The target is a helix-turn-helix type 11 domain-containing protein from Thermodesulfobacteriota: MARKRSRPITKEDVKFVFENYLNMSAAEIAEKLGISKFQVMKIVTELRKRGVNIPKKVGKRENPIDAFVKELKEAGKV

The starting binder is an antibody Fv: VH: EVQLVQSGAEVKKPGASVKVSCKASGYDDDSGYTHWVRQAPGQGLEWMGRIDLEDGDTNYAQKFQGRVTMTRDTSISTAYMELSRLRSDDTAVYYCARMGLAYWGQGTLVTVSS VL: QSVLTQPPSVSEAPRQRVTISCSGSSSNSGRYIIHWYQQLPGKAPKLLIYYNSRRAAGVSDRFSGSKSGTSASLAISGLQSEDEADYYCAASPILRPGTVFGGGTKLTVL

In silico complex, binder last:
């Protein structure tokens, strides 16, 4: 099946993601908005980059790259 | 469209455990949450918790923490809820639901009596 | 122990309009998302309204939801005997995981 083209993200999409991220899975948010799970996660990432405090979901393992960077910082190498 | 089919009614003694299954039929991917909600006779709905079908991550209502275990088997598109140390006030219909509580199973009556 | 308060029952005549209220704790502000469910006797709940005011697929436009501060309402217009059911609000907090149902409201169409 051919991949559906993504639509432009709106302010309302961003608000929906922000307000539901802790209580809906990314897949459920994507379904409700008619966008991809990748687009949902990109919205979360971009919000965090801009200083919006979005807690990480409970039970997720730490990203291995983030874990390594944390070790470097604690050792004073960066 | 996803249909959720739950295991059949069960009768249990106090102190036992029960494990209710919830099978998604038709096409389904292994993403999203399965929620568990119960309803005691003549009472309202009570959210018990949910499981992320993709990675098995769970979140339980505090009332059930330590007594409830939610699992899944993605190879057969099935989620499970196990409630231990049953009491008579655990008698209820237990529902599974998916897609933000939009699709509900038919419910499973669990009766706890001595 | 419900965080969400609903009237135990409401009634109204056929073809009229009814509202069902859902109130949260005023001290916690309205930082949660409200959903509404219909439960016909002997049936599983059915989603009517999600995200405060969005109608679920296939739900008649006779059903509408609104939220203001710590209060939310479900309105049903053009009442029909088939609308006799229990109605539940549910809250999903924005800043923490978990869902809470209100106590439910029995609607009678007289």
């Amino acid at each position: 099946m051919a991949r559906k083209r993504s639509r432009p993200i709106t302010k309302e999409d961003v608000k929906f993601v922000f307000e539901n991220y802790l209580n809906m899975s990314a897949a459920e948010i994507a379904e409700k908005l008619g966008i991809s799970k990748f687009q949902v996660m990109k919205i979360v990432t971009e919000l965090r980059k801009r200083g919006v405090n979005i807690p990480k979901k409970v039970g997720k393992r730490e990203n291995p790259i983030d874990a390594f960077v944390k070790e470097l910082k604690e050792a004073g190498k960066v | 469209e996803v249909q959720l089919v739950q295991s059949g009614a069960e009768v249990k003694k106090p102190g036992a455990s029960v494990k209710v299954s919830c099978k998604a039929s038709g096409y389904d991917d292994d993403s999203g949450y399965t929620h568990w909600v119960r309803q005691a006779p003549g009472q309202g709905l009570e959210w018990m918790g949910r499981i992320d079908l993709e990675d098995g991550d769970t979140n339980y209502a505090q009332k059930f923490q330590g007594r409830v275990t939610m699992t899944r088997d993605t190879s057969i598109s099935t989620a499970y809820m196990e409630l231990s140390r049953l009491r008579s006030d655990d008698t209820a219909v237990y529902y599974c639901a998916r897609m933000g509580l939009a699709y509900w199973g038919q419910g499973t009556l669990v009766t706890v009596s001595s | 122990q419900s965080v969400l308060t609903q009237p135990p029952s409401v009634s109204e005549a056929p073809r009229q309009r009814v509202t069902i209220s859902c109130s949260g704790s005023s001290s916690n502000s309205g930082r949660y998302i409200i959903h509404w469910y219909q439960q016909l006797p002997g049936k599983a709940p059915k989603l009517l309204i999600y995200y405060n005011s969005r109608r679920a697929a296939g739900v008649s436009d006779r059903f509408s939801g609104s939220k203001s501060g710590t209060s939310a309402s479900l309105a049903i217009s053009g009442l029909q005997s088939e609308d006799e059911a229990d109605y539940y609000c549910a809250a999903s907090p924005i800043l923490r995981p978990g869902t809470v149902f209100g106590g439910g409201t029995k609607l009678t169409v007289l």

The site spans a helical stretch at F16–N20, the L22–S25 loop, helical residues from A27 to K37, and a loop around K57. Target residues have no prefix, while H: and L: mark the binder's heavy and light chains, each numbered sequentially. Every structure and outcome here is a prediction, with no measurement behind it. Each design modifies the best one so far, the incumbent.

## Design 1

What does L:S92Q do to a CDR-L3 serine that rests against N23? It is predicted to weaken binding. No reliable pose emerges, so contacts cannot show why.

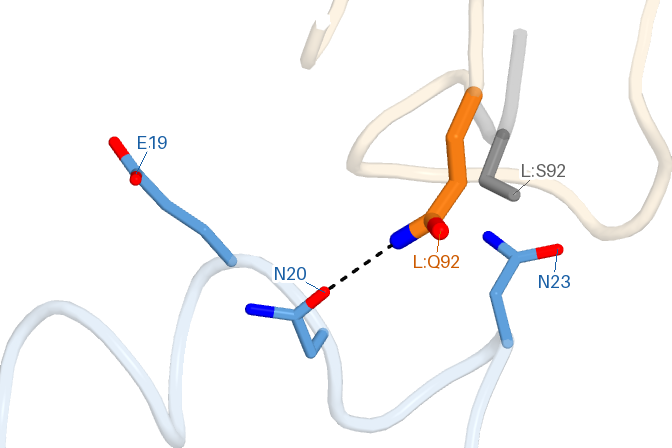
L:S92Q near target E19, N20 and N23, with the old side chain gray, the new one orange and the target's residues blue. Here and below, any dashes link polar atoms that lie close in one sampled model; some don't hold up in repeat predictions, and the text doesn't count them.

## Design 2

In CDR-L3, L:I94 packs against F18 and E19, and the L:R96 backbone hydrogen-bonds to N23. How does the conservative pair L:I94L/L:R96K fare? It ranks far worse, with no dependable pose. Shape may matter here beyond chemical class, but neither change can be blamed alone.

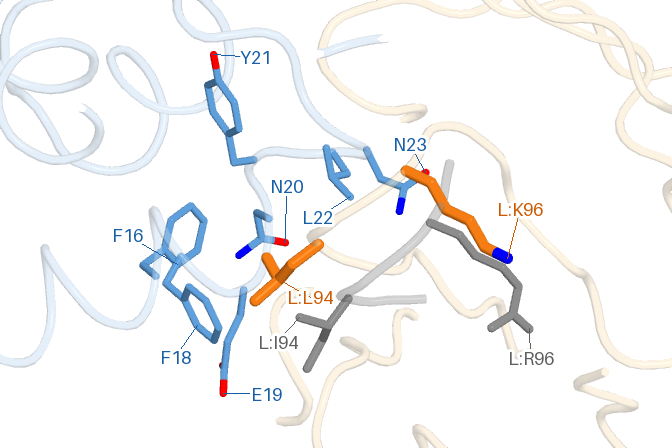
L:I94L/L:R96K overlaid on the earlier pose, near target F18, E19 and N23.

## Design 3

Framework residue L:Y50 lies against F16 and K32. What follows from L:Y50R? Binding is predicted to weaken sharply, and the pose becomes uncertain. Arginine probably replaces the ring's packing poorly and brings a positive charge too near K32.

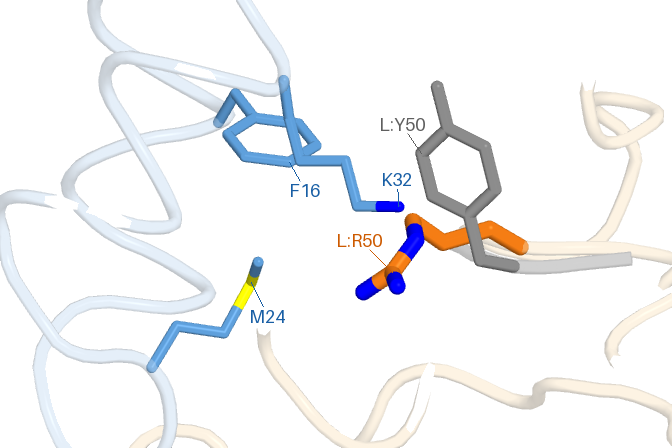
L:Y50R overlaid on the earlier pose, near target F16, M24 and K32.

## Design 4

H:S31 in CDR-H1 grazes A27, and H:A102 in CDR-H3 has no steady contact. What comes of H:S31D/H:A102E? The design ranks better and becomes the incumbent. H:D31 packs on A27 and forms a salt bridge with K37, while H:E102 pairs with K32. H:Y33 also gains packing on E28, and H:R50 a hydrogen bond to the L22 backbone. Matching the lysines' charge plausibly helps, though each acid's share is unknown.

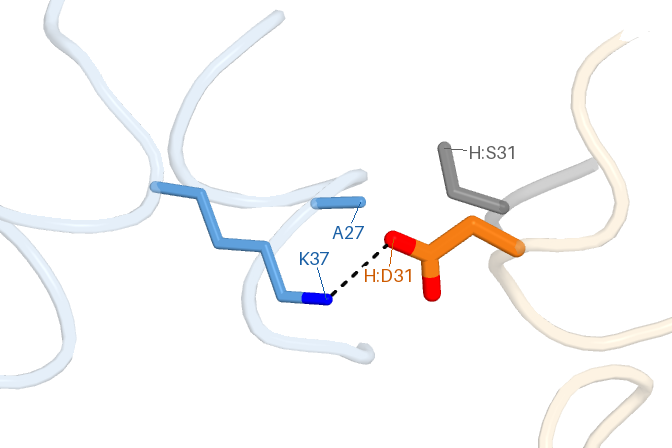
H:S31D with target A27 and K37.

## Design 5

H:D55 in CDR-H2 brushes K60 and R61, while L:I33 in CDR-L1 packs on E19. What is the effect of H:D55Y/L:I33H? The pair underperforms in silico. The tyrosine lies against K57 and G59 and bonds to K60 backbone to backbone, and the histidine packs on and hydrogen-bonds to E19. H:E54 and H:R72 gain links to R61 and K60. However, the H:D52–K60 salt bridge disappears, as does packing of H:Y33 on E28 and L:Y51 on E19. These losses may outweigh the gains.

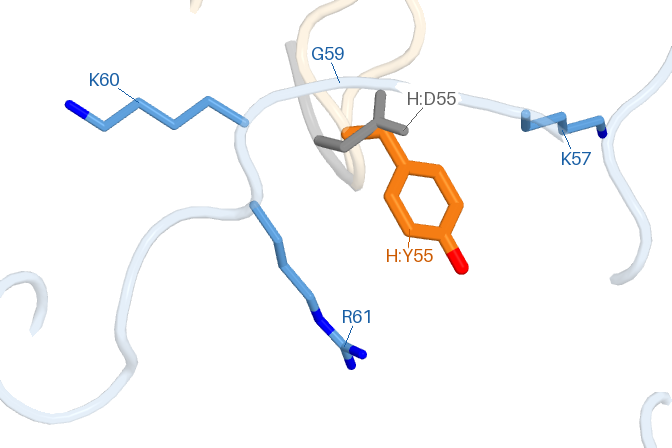
H:D55Y near target K57, G59, K60 and R61, with the old binder overlaid on the new pose.

## Design 6

What does H:D55Y do alone, replacing that light touch on K60 and R61? It ranks about level, and the incumbent stays. Packing on G59 and K60 seems to offset the loss of the H:D52–K60 bridge and the H:Y33–E28 packing. This points to L:I33H, alone or in combination, as the previous design's liability.

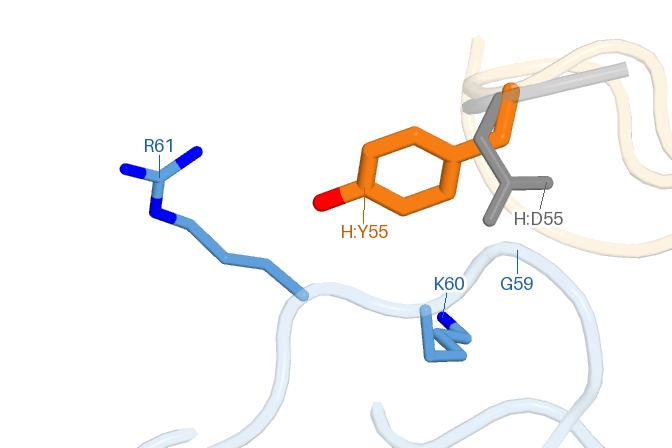
H:D55Y with target G59, K60 and R61.

## Design 7

H:G32 in CDR-H1 makes only glancing contact with S25 and E28. How does H:G32P compare? It is expected to be a much weaker binder, and no trustworthy pose results. Glycine may permit a backbone shape or close approach that proline's ring prevents.

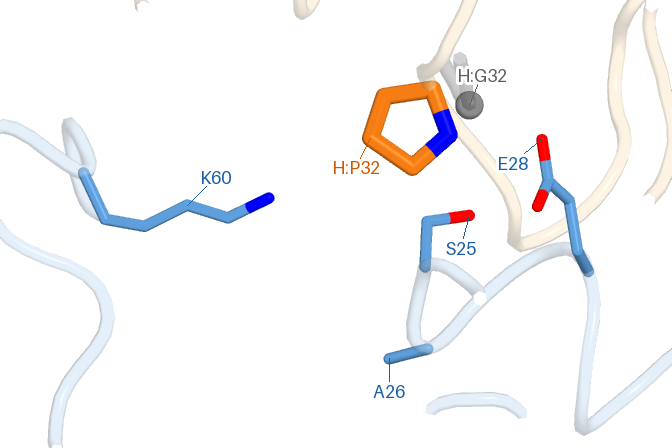
H:G32P overlaid on the earlier pose, near target S25, A26 and E28.

## Design 8

What happens when L:I33G removes the side chain that packs on E19? The design is inferior by the score. The glycine backbone hydrogen-bonds to E19, and H:H35 and H:M99 gain bonds to N23 and E28, but the H:E54–K37, H:R50–L22 and H:Y33–E28 contacts go. Taken with the histidine variant, this suggests that isoleucine's nonpolar bulk helps seat the binder better than a hydrogen bond does.

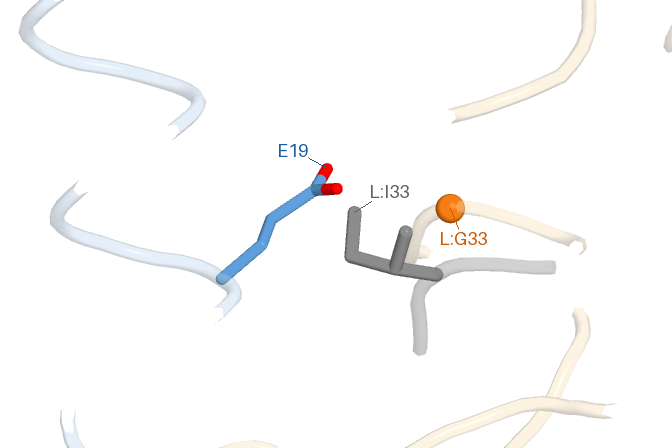
L:I33G beside target E19, with the old binder overlaid on the new pose.

## Design 9

L:G98 in CDR-L3 hydrogen-bonds to N23 through its backbone. Where does L:G98N lead? It is predicted to weaken binding greatly, leaving no credible pose. A side chain may crowd N23 or distort the loop that presents this backbone.

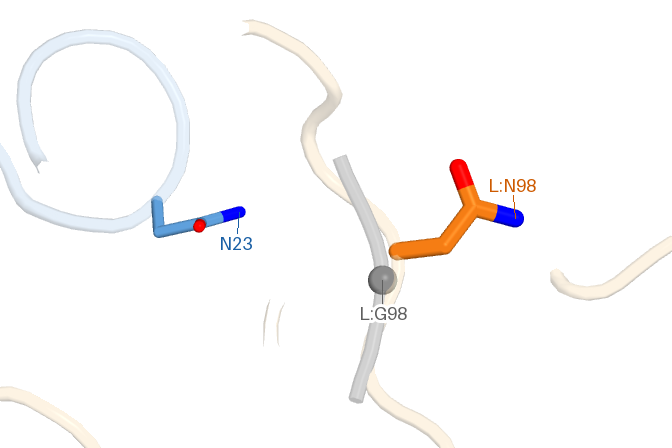
L:G98N beside target N23.

## Design 10

H:R50 in CDR-H2 hydrogen-bonds to the L22 backbone. What does H:R50F bring? It outperforms in silico and is carried forward. The phenylalanine only skims L22 and N23, and H:Y33 loses its packing on E28, so contacts do not explain the gain. Removing a charge that is costly to bury is one possibility.

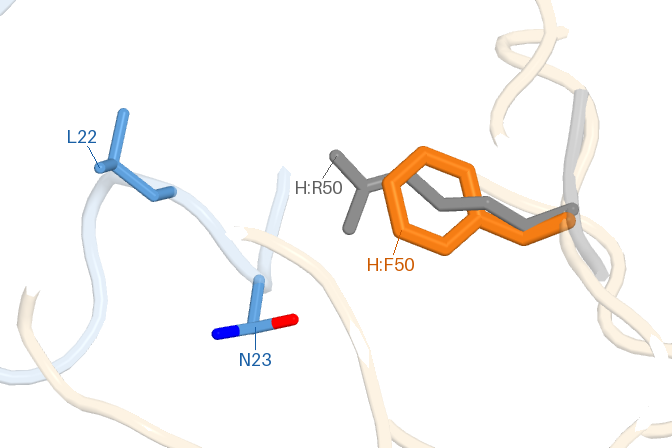
H:R50F with target L22 and N23.

## Design 11

The backbone of L:P93 in CDR-L3 also bonds to N23. How does L:P93V rank? It ranks worse, although valine keeps that bond and L:L95 gains packing on F18. With no contact lost, the cause may be the loop stiffness that proline provided.

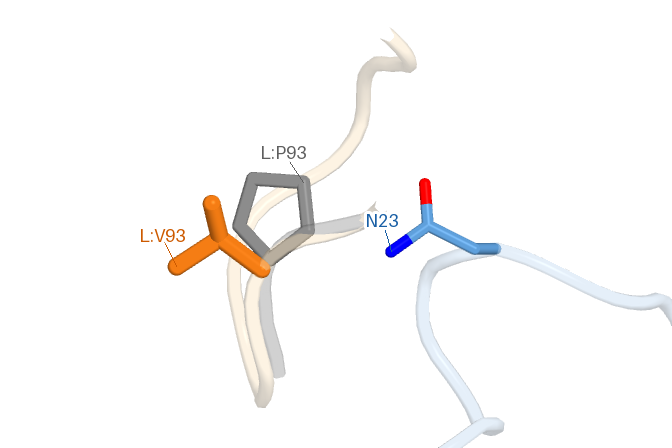
L:P93V beside target N23.

## Design 12

What about H:G32H, at the glycine that skirts S25 and E28? This is expected to be a weaker binder, even though histidine packs on E28 and H:M99 reaches K32. As with proline, the loop may lose a conformation that glycine makes easy.

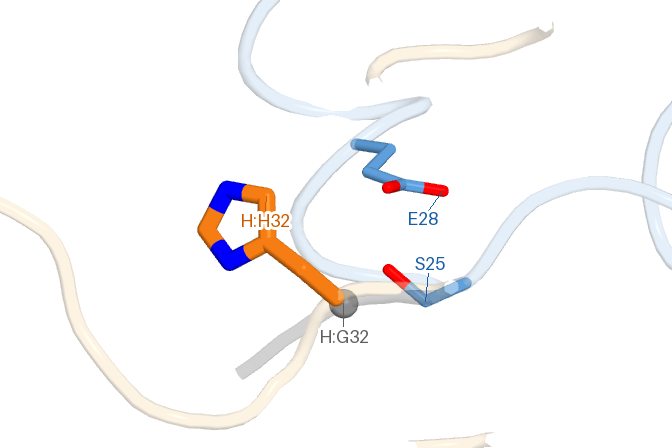
H:G32H with target S25 and E28.

## Design 13

H:M99 in CDR-H3 lies against E28 and E31. What does H:M99H change? The design is far inferior by the score. Histidine hydrogen-bonds to E31 but gives up the packing, and its rigid ring may fit this helix face less well than a flexible chain.

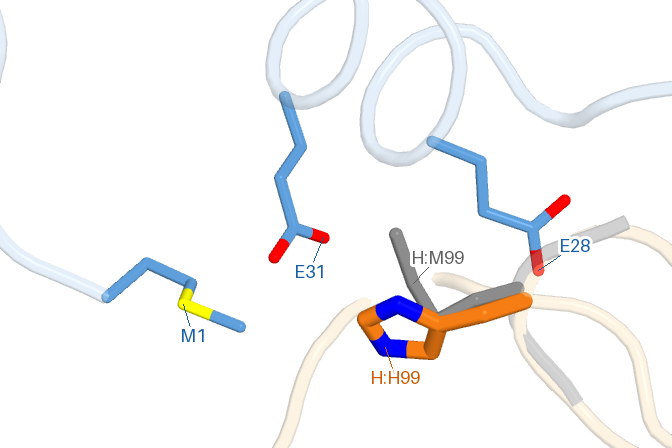
H:M99H with target E28 and E31.

## Design 14

H:Y33 in CDR-H1 packs along N23, M24 and S25, and hydrogen-bonds to K57 and, through its backbone, to E28. H:M99 rests on E28 and E31. What results from H:Y33I/H:M99D? It ranks far worse, without a convincing pose. Isoleucine lacks the ring and hydroxyl, and aspartate would face like charges, so either could be responsible.

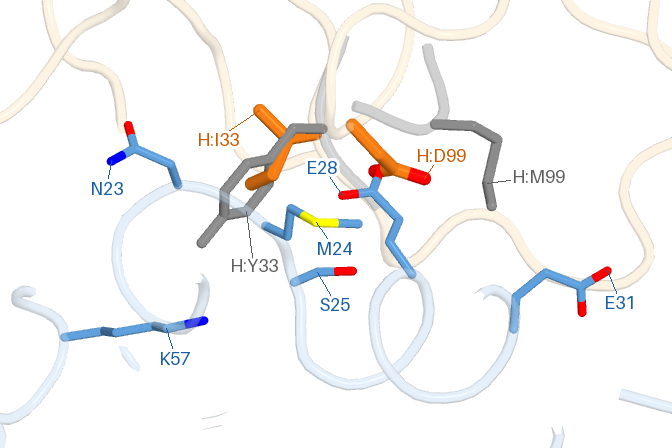
H:Y33I/H:M99D overlaid on the earlier pose, near target N23–S25, E28, E31 and K57.

## Design 15

How does H:M99N/L:S92Q fare, replacing the methionine on E28 and E31 and the serine on N23? It ties roughly with the incumbent, which stays. The backbone of H:N99 bonds to E28, while L:Q92 packs on N23 and hydrogen-bonds to N20. Methionine is evidently replaceable in this pairing. L:S92Q ranked worse in the starting design, so its effect may depend on context or be offset here.

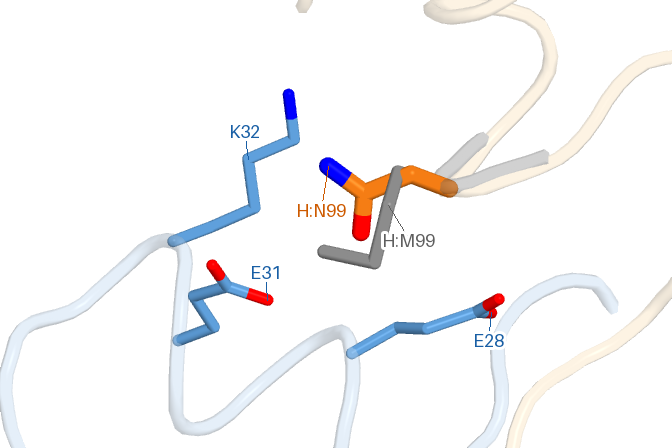
H:M99N with target E28, E31 and K32.

## Design 16

L:Y51 in CDR-L2 packs on F16 and E19 and hydrogen-bonds to E19. What does L:Y51N do? It is predicted to strengthen binding, making this the incumbent. Asparagine keeps the F16 contact and the E19 bond. H:H35 gains a bond to the N23 backbone and H:R98 a salt bridge with E28, while L:R96 loses its bond to N23. The smaller side chain may let the heavy chain settle more favorably.

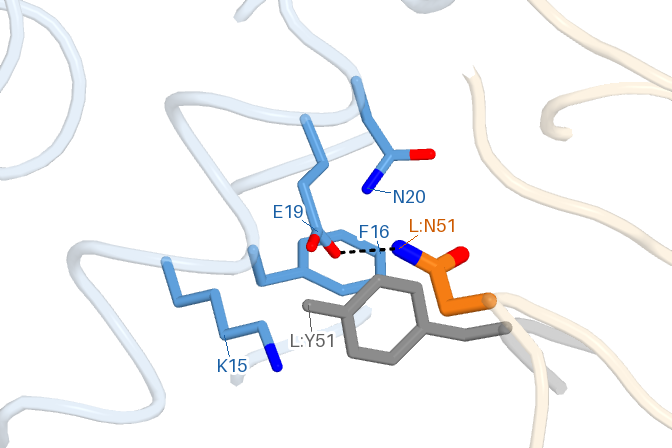
L:Y51N with target K15, F16, E19 and N20.

## Design 17

L:R96 now only brushes L22 and N23. What is the effect of L:R96I? The ranking is essentially unchanged, and the incumbent stays. Isoleucine touches the same residues just as lightly, though L:P93 loses its bond to N23. This side chain seems to contribute little in the current pose.

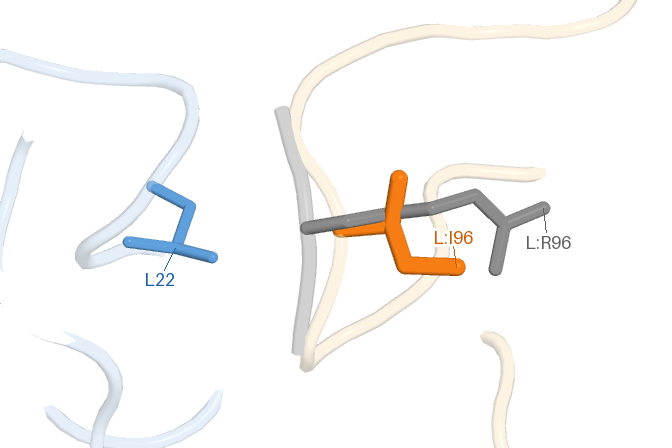
L:R96I beside target L22.

## What the predictions favor

The best design carries H:S31D/H:R50F/H:A102E/L:Y51N. It ranks far better than the start and has a confidently modelled interface: VH: EVQLVQSGAEVKKPGASVKVSCKASGYDDDDGYTHWVRQAPGQGLEWMGFIDLEDGDTNYAQKFQGRVTMTRDTSISTAYMELSRLRSDDTAVYYCARMGLEYWGQGTLVTVSS VL: QSVLTQPPSVSEAPRQRVTISCSGSSSNSGRYIIHWYQQLPGKAPKLLIYNNSRRAAGVSDRFSGSKSGTSASLAISGLQSEDEADYYCAASPILRPGTVFGGGTKLTVL

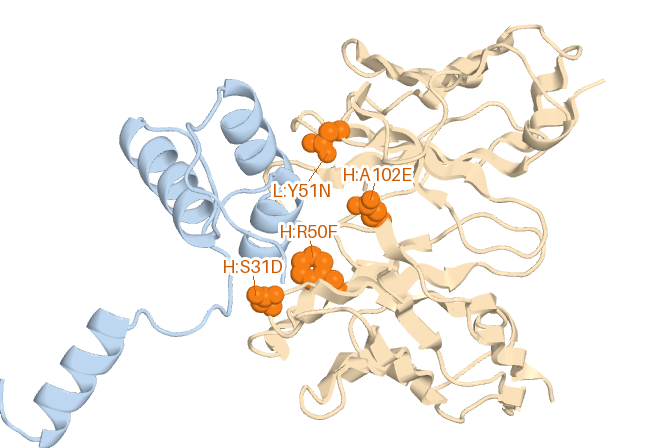
The final complex, with the target pale blue, the binder pale orange and side chains that differ from the start as orange spheres.

Around N23, the predictions favor keeping the backbone bonds from L:P93 and L:G98, with H:H35 alongside and the H:Y33 ring lying along N23–S25. Near F16, F18 and E19, they favor an aromatic L:Y50, isoleucines at L:I33 and L:I94, and a compact hydrogen-bonding residue at L:N51. Phenylalanine is preferred to arginine at H:F50. The cases for H:Y33 and L:I94 rest on contacts and paired changes only.

The target's charges are met by opposite ones: H:E102 pairs with K32, H:E54 with K37, H:D52 with K60 and H:R98 with E28. H:D31 ends up against S25 and A27, while flexible H:M99 covers E28, E31 and K32.

The predictions argue against replacing glycine at H:G32 or L:G98, exchanging L:P93 for valine, putting arginine in place of L:Y50, or trading the packing of H:M99 or L:I33 for a histidine's hydrogen bond.